The target is the phenylacetic acid degradation protein PaaD from Actinomycetes.

Target sequence: MGGGVPGGQARRRGRLRRTGHGPELARSPGVSGVDAASRTLGITVESVGPGRARLRMRVTADMVNGHGLAHGGYVFLLADAAFDRACNCGGPLTLAQSAQVTFVRPVMPGDELVAEATERVRYGRHGVYDVTVSRPSGQIVAEFRGQSITLPRTSCTS

Starting minibinder sequence: SEEEEADAEVDKLIEEAKKIFKKARKKAKKRAKTKEGLEIIDEFGELFDDFVSNFDKRVEGMNAKKMKKAMKEFRLEFKYFMKAFKNFV

Structure prediction before any mutation:
């Protein structure tokens, strides 16, 4: 739907500028709504729906700890981002109240990580979500559980 | 072309990394005293294969400028990979 045409149409703004038309990027890369923290870390959303989300992150050298492994905080943040997307899909503002993570395998710079969040239960204004962080091979590197709380709609005029 | 030259440099970098890791892996296997130690070494072997595969896939289709940047990143990432390997074996 782009359009936006200066007057006079003969300029070289041809459609061929999309010759970088390789295969579509990995399923839904760059989905709008990626927050600044996620963008800074290179976190992308592959899919999101009510109570579920699948996100990816490439681990860079900027994420290593003193042992040469990815700092657990980055793995936690990826899982937290997936949790946030799952609990905020289409509903009122929902915040993390608490979370726990178990790191089950080391993560290396250069890894491609996938975080998959699934809602386990909602009750009142609370929710429980599980996030599994894995490599594309299926190896699980972390298991995360988050507890959410949904804010009242009294501030919601939009 | 510049892309063909950068592709060749990528291939050389991958082969250099493989040689370095293979040598370190062989040394670690000679020192390993337990089944658990050997299992850790084998797990790093799988991680290394993923490390190389992820890089190879990532650079596919990049222009020369992007490939050169990715190679710098790979060298630093490989340095940390080897640091971790040596710390655990």
């Amino acid at each position: 739907m782009g359009g936006g045409v200066p007057g006079g149409q003969a300029r070289r703004r041809g459609r061929l500028r999309r010759t970088g038309h390789g295969p579509e990027l990995a399923r839904s890369p760059g989905v709008s709504g990626v927050d600044a923290a996620s963008r800074t870390l290179g976190i992308t959303v592959e899919s999101v729906g009510p109570g579920r989300a699948r996100l990816r992150m490439r681990v860079t050298a900027d994420m290593v700890n003193g042992h040469g492994l990815a700092h657990g905080g980055y793995v936690f943040l990826l899982a937290d981002a997936a949790f946030d997307r799952a609990c905020n899909c289409g509903g009122p503002l929902t915040l993390a109240q608490s979370a726990q993570v178990t790191f089950v395998r080391p993560v290396m710079p250069g890894d491609e990580l996938v975080a998959e969040a699934t809602e386990r239960v909602r009750y009142g204004r609370h929710g429980v979500y599980d996030v599994t962080v894995s490599r594309p091979s299926g190896q699980i590197v972390a298991e995360f559980r988050g507890q959410s709380i949904t804010l009242p709609r009294t501030s919601c005029t939009s | 072309s510049e892309e063909e030259e950068a592709d060749a440099e990528v291939d050389k970098l991958i082969e250099e990394a493989k040689k370095i890791f293979k040598k370190a892996r062989k040394k670690a296997k000679k020192r390993a005293k337990t089944k658990e130690g050997l299992e850790i070494i084998d797990e790093f072997g799988e991680l290394f294969d993923d490390f190389v595969s992820n890089f190879d896939k990532r650079v596919e289709g990049m222009n020369a400028k992007k490939m050169k940047k990715a190679m710098k990143e790979f060298r630093l990432e490989f340095k940390y990979f080897m640091k971790a390997f040596k710390n655990f074996v």

None of these binders has been made or tested; their structures and binding effects are all predictions.

Binding is evaluated for p.Arg58Lys, which is predicted to hurt it severely. In the starting binder, Arg58 on helix 2 rests against a target arginine, also numbered 58, despite their like charges. With lysine, the binder cannot be placed reliably on the target. Since lysine keeps the charge, arginine's reach or its flat guanidinium group may be what matters. The starting binder remains the parent sequence, on which the next change is made.

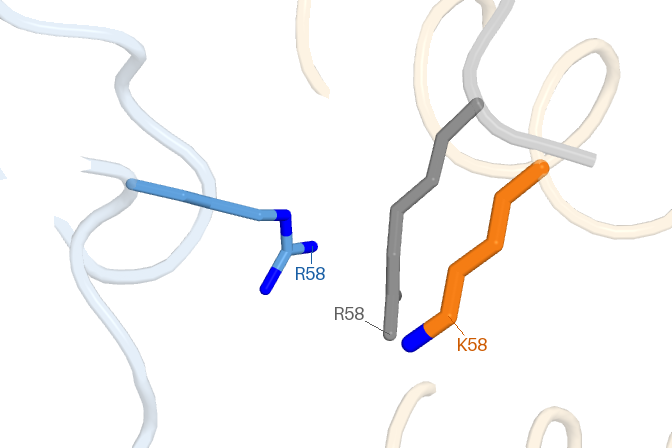
The p.Arg58Lys change beside target Arg58, with the old side chain in gray, the new one in orange and the target residue in blue. Each close-up shows one of several predicted models, with close polar atoms joined by dashes; some don't hold up in repeat predictions, and the text doesn't count them.

In the p.Leu47Trp design, the modelled interaction with the target is weakened. Binder Leu47, on helix 2, lies against target Met108 and Arg135. Tryptophan keeps both, adds target Pro106, Val107 and Asp111, and hydrogen-bonds to that aspartate. However, the binder shifts, and its Lys83 loses a hydrogen bond to the backbone of target Gly66. The bulky ring seems to gain local contacts at the expense of the overall fit, and leucine stays.

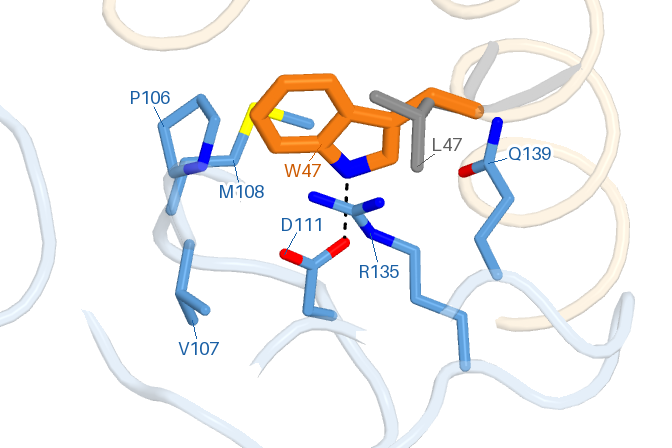
The p.Leu47Trp change among target Pro106, Val107, Met108, Asp111, Arg135 and Gln139, with the old binder overlaid on the new pose.

Upon p.Asn54Asp, the complex is predicted to form far less readily. Binder Asn54, on helix 2, hydrogen-bonds to the backbone of target Gly110 and leans on target Glu112. Aspartate yields no dependable binding arrangement, plausibly because its side chain cannot donate a hydrogen bond and brings a negative charge up to the glutamate. The change is dropped.

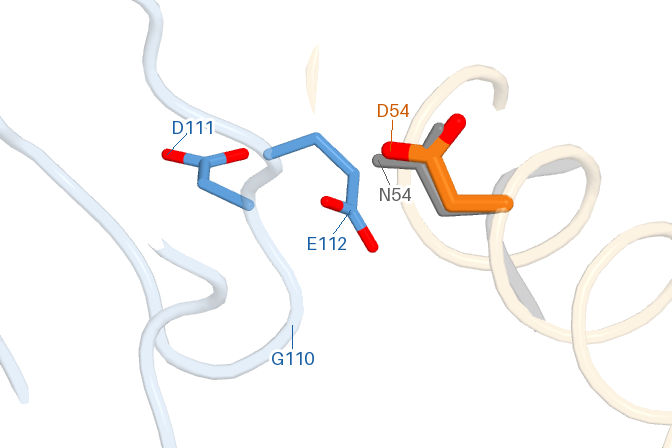
The p.Asn54Asp design overlaid on the earlier pose, near target Gly110, Asp111 and Glu112.

Once p.Phe44Val is made, the binder is expected to grip the target more tightly than the parent sequence does. Phe44, on binder helix 2, only grazes target Met108, and valine makes no lasting target contact. The binder resettles, and its Phe88 now meets target Pro106, so the benefit may come indirectly from better seating. This design becomes the parent sequence.

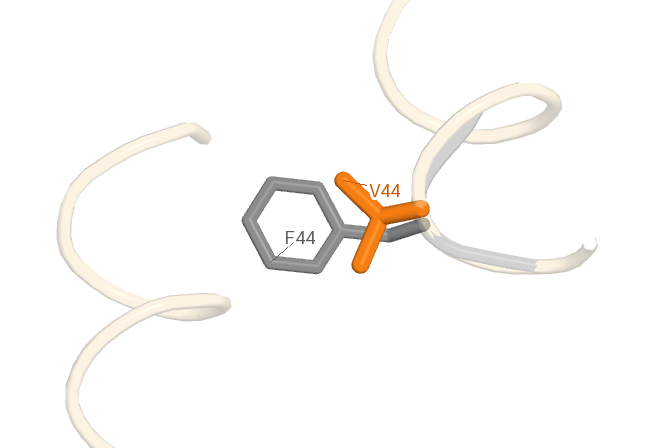
The p.Phe44Val change, with the old binder overlaid on the new pose and no target residue near enough to draw.

With p.Asp56Glu, the binder likely ranks alongside the parent sequence in predicted affinity. Asp56, on binder helix 2, forms a salt bridge with target Arg13. The longer glutamate has no steady partner, and the binder moves. This suggests that the bridge contributes little overall, and the parent sequence is unchanged.

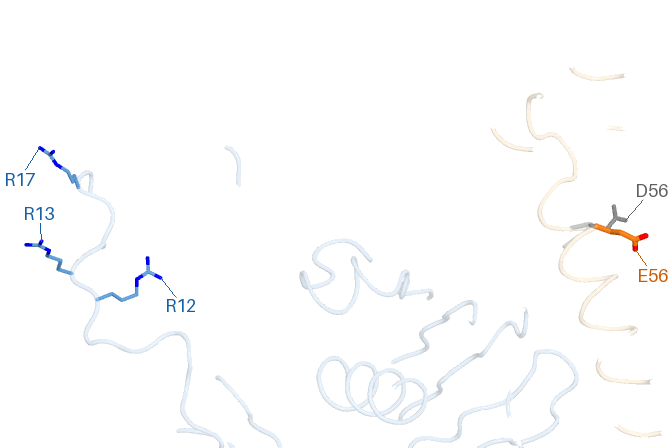
The p.Asp56Glu change with target Arg12, Arg13 and Arg17.

Design p.Glu77Ala, assessed against the target, shows a large loss in computed affinity. Binder Glu77, on helix 3, forms a salt bridge with target Arg58 and sits against target Ala61 and Pro109. Alanine loses the bridge and only brushes the other two residues as the binder shifts. Lost charge pairing, lost packing or both could be responsible. Glutamate is retained.

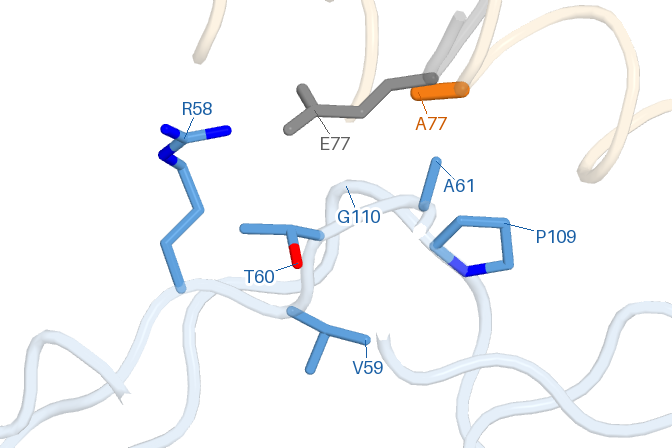
The p.Glu77Ala change with target Arg58, Val59, Thr60, Ala61, Pro109 and Gly110.

Binding is evaluated for p.Leu47Trp again, now alongside Val44, and is predicted to suffer greatly. In this parent sequence, binder Leu47 contacts target Arg135, whereas the tryptophan design has no credible docked position. Shrinking nearby binder residue 44 apparently does not make room for the large ring, and the change is discarded.

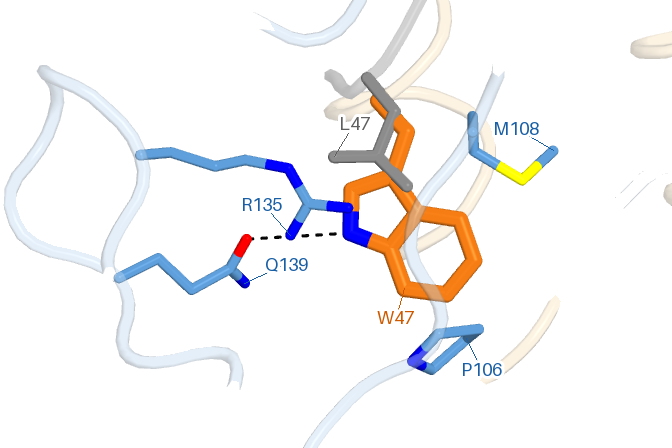
The p.Leu47Trp change with target Pro106, Met108, Arg135 and Gln139.

In the p.Arg58Tyr design, the predicted interaction is sharply weakened. Tyrosine removes the like-charge pairing of binder Arg58 with target Arg58, which might look helpful, yet no reliable complex emerges. A flat group alone does not seem to replace arginine, so the parent sequence stands.

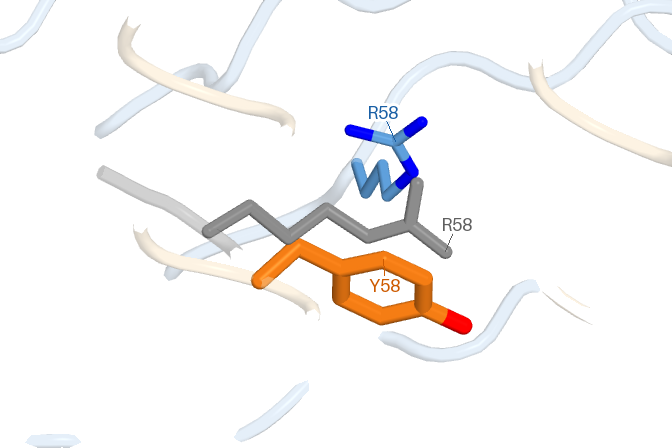
The p.Arg58Tyr change beside target Arg58.

Upon p.Leu76Met, the complex is expected to form about as readily as before. Binder Leu76, on helix 3, rests on Ala61 in a target helix. The more flexible methionine only skims that alanine, and the binder's position adjusts. Exchanging these similarly sized hydrophobic residues appears tolerable, but it is not carried forward.

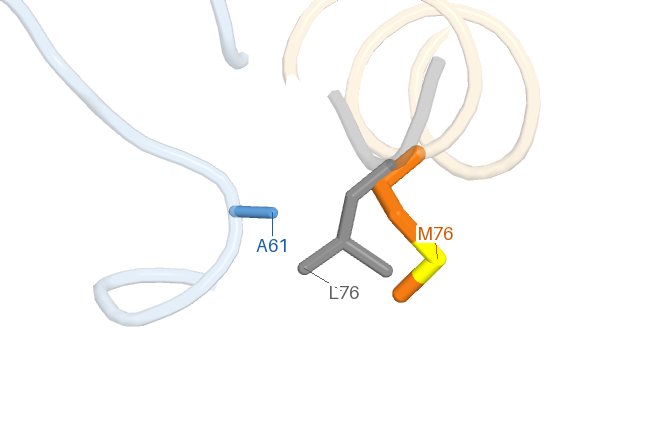
The p.Leu76Met change beside target Ala61.

Once p.Glu77Leu is made, the binder is predicted to hold the target more tightly than the parent sequence does. Leucine gives up the salt bridge to target Arg58, keeps target Ala61 and Pro109, and adds target Thr60 and Gly110. Nearby, binder Tyr80 trades target Ala61 for Pro109, and binder Phe51 loses target Gly110. Alanine and leucine both remove the charge, so their opposite outcomes suggest that filling this space with nonpolar bulk can outweigh the bridge. The parent sequence now carries Val44 and Leu77.

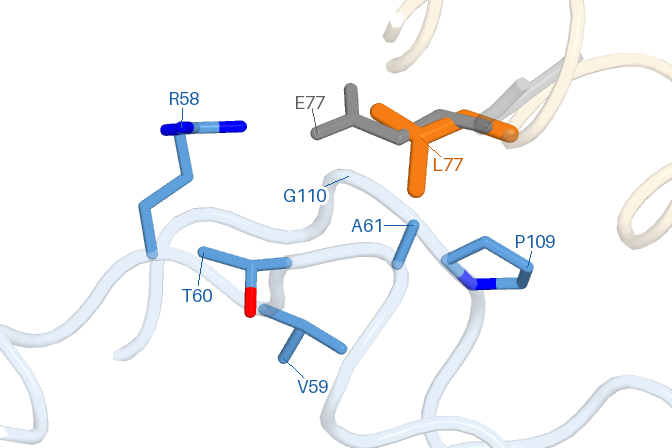
The p.Glu77Leu change with target Arg58, Val59, Thr60, Ala61, Pro109 and Gly110.

With p.Phe74Gln, the binder likely ranks above the parent sequence in modelled affinity. Neither phenylalanine nor the polar glutamine at this helix 3 position touches the target consistently, so the contacts do not explain the gain. Gln74 joins Val44 and Leu77 in the parent sequence.

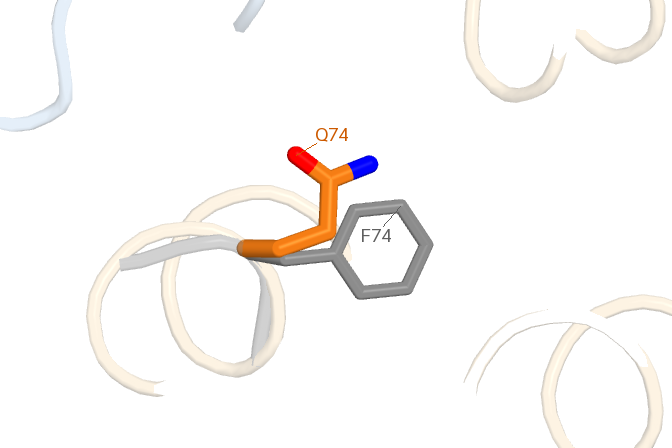
The p.Phe74Gln change, with the old binder overlaid on the new pose and no target residue within drawing range.

Design p.Arg58Gln, assessed against the target, shows a loss in predicted affinity. Glutamine still lies against target Arg58 and removes the like-charge pairing, but the binder shifts. With lysine and tyrosine also faring worse, one inference is that the two arginines pack in a way the substitutes cannot reproduce. The binder keeps Arg58.

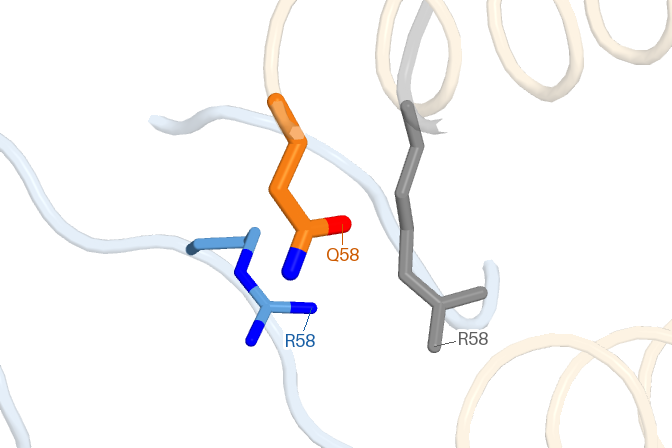
The p.Arg58Gln change beside target Arg58.

Binding is evaluated for p.Leu47Met, which is computed to hurt it. Methionine preserves leucine's contacts with target Met108 and Arg135 and reaches target Pro106. As the binder moves, its Lys83 settles against target Gly66, but its Leu77 parts from target Gly110. As with tryptophan, extra reach here may disturb the fit elsewhere. Leu47 remains.

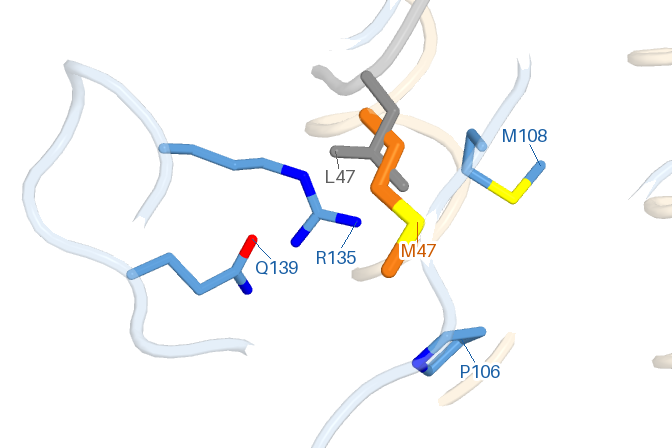
The p.Leu47Met change with target Pro106, Met108, Arg135 and Gln139.

In the p.Glu60Asp design, the modelled interaction is preserved. Glu60, in a binder loop, scarcely reaches target Arg15, and the shorter aspartate has no persistent contact. The binder repositions, bringing its Ala84 against target Met108 without a clear net benefit. Position 60 seems peripheral, and the change is not adopted.

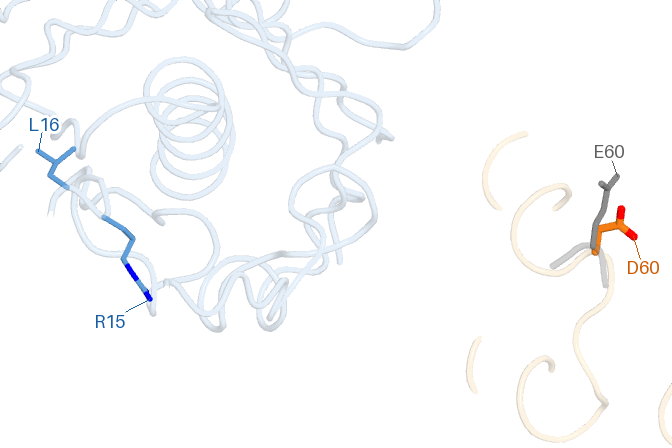
The p.Glu60Asp change with target Arg15 and Leu16.

Upon p.Leu76Phe, the complex is predicted to form less readily. Binder Leu76 sits against target Ala61, whereas phenylalanine makes only glancing contact and the binder shifts. Methionine loosens the same contact without an evident penalty, so the ring's bulk or rigidity may be the cause. The parent sequence is kept.

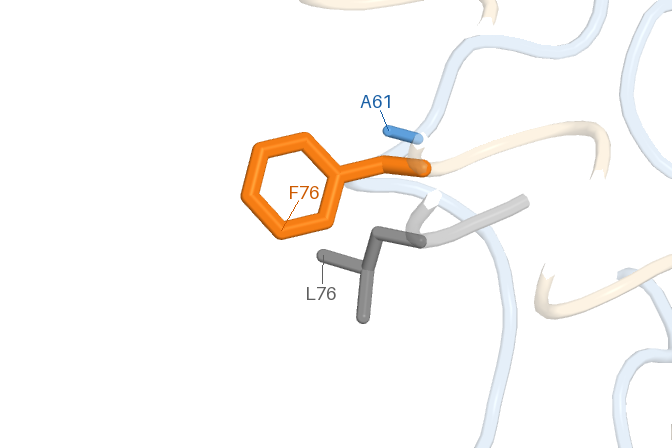
The p.Leu76Phe change beside target Ala61.

The best design overall is p.Phe44Val + p.Phe74Gln + p.Glu77Leu. It is predicted to bind far better than the starting binder, and its interface is modelled with confidence.

Final sequence: SEEEEADAEVDKLIEEAKKIFKKARKKAKKRAKTKEGLEIIDEVGELFDDFVSNFDKRVEGMNAKKMKKAMKEQRLLFKYFMKAFKNFV

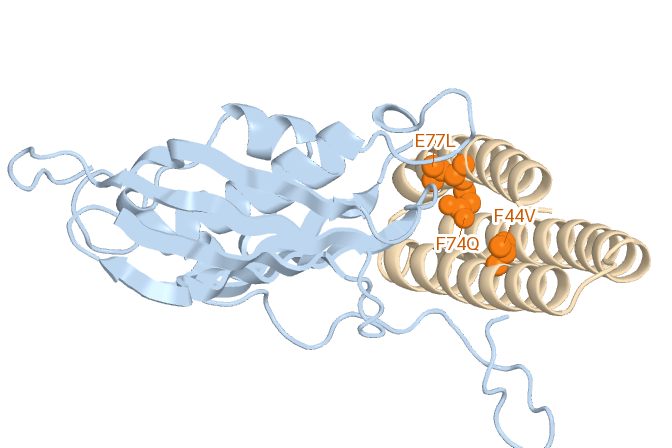
The whole final complex, with the target in pale blue, the binder in pale orange and the side chains that differ from the start as orange spheres.

Against this target, the predictions favor a largely hydrophobic face on binder helix 3. Leu76 and Leu77 cover target Ala61, with Leu77 extending to target Pro109 and Gly110. Binder Tyr80, Phe81, Ala84 and Phe88 spread across target loop residues Val64, Gly68, Leu69, Pro106, Met108 and Pro109. Polar contacts complete this face: binder Lys83 and Asn87 hydrogen-bond to the backbones of target Gly66 and His67, and binder Glu73 now forms a salt bridge with target Arg58. Of these binder positions, only 76 and 77 are probed directly, favoring leucine or methionine at 76 and leucine at 77.

On binder helix 2, the predictions favor leucine at 47 against target Met108 and Arg135, neutral asparagine at 54 beside target Glu112, and arginine at 58 against target Arg58. Away from steady target contact, they prefer valine at 44 and glutamine at 74 to phenylalanine. They argue against longer or bulkier side chains at 47, a negative charge at 54, replacing arginine at 58, phenylalanine at 76 and a side chain as small as alanine at 77.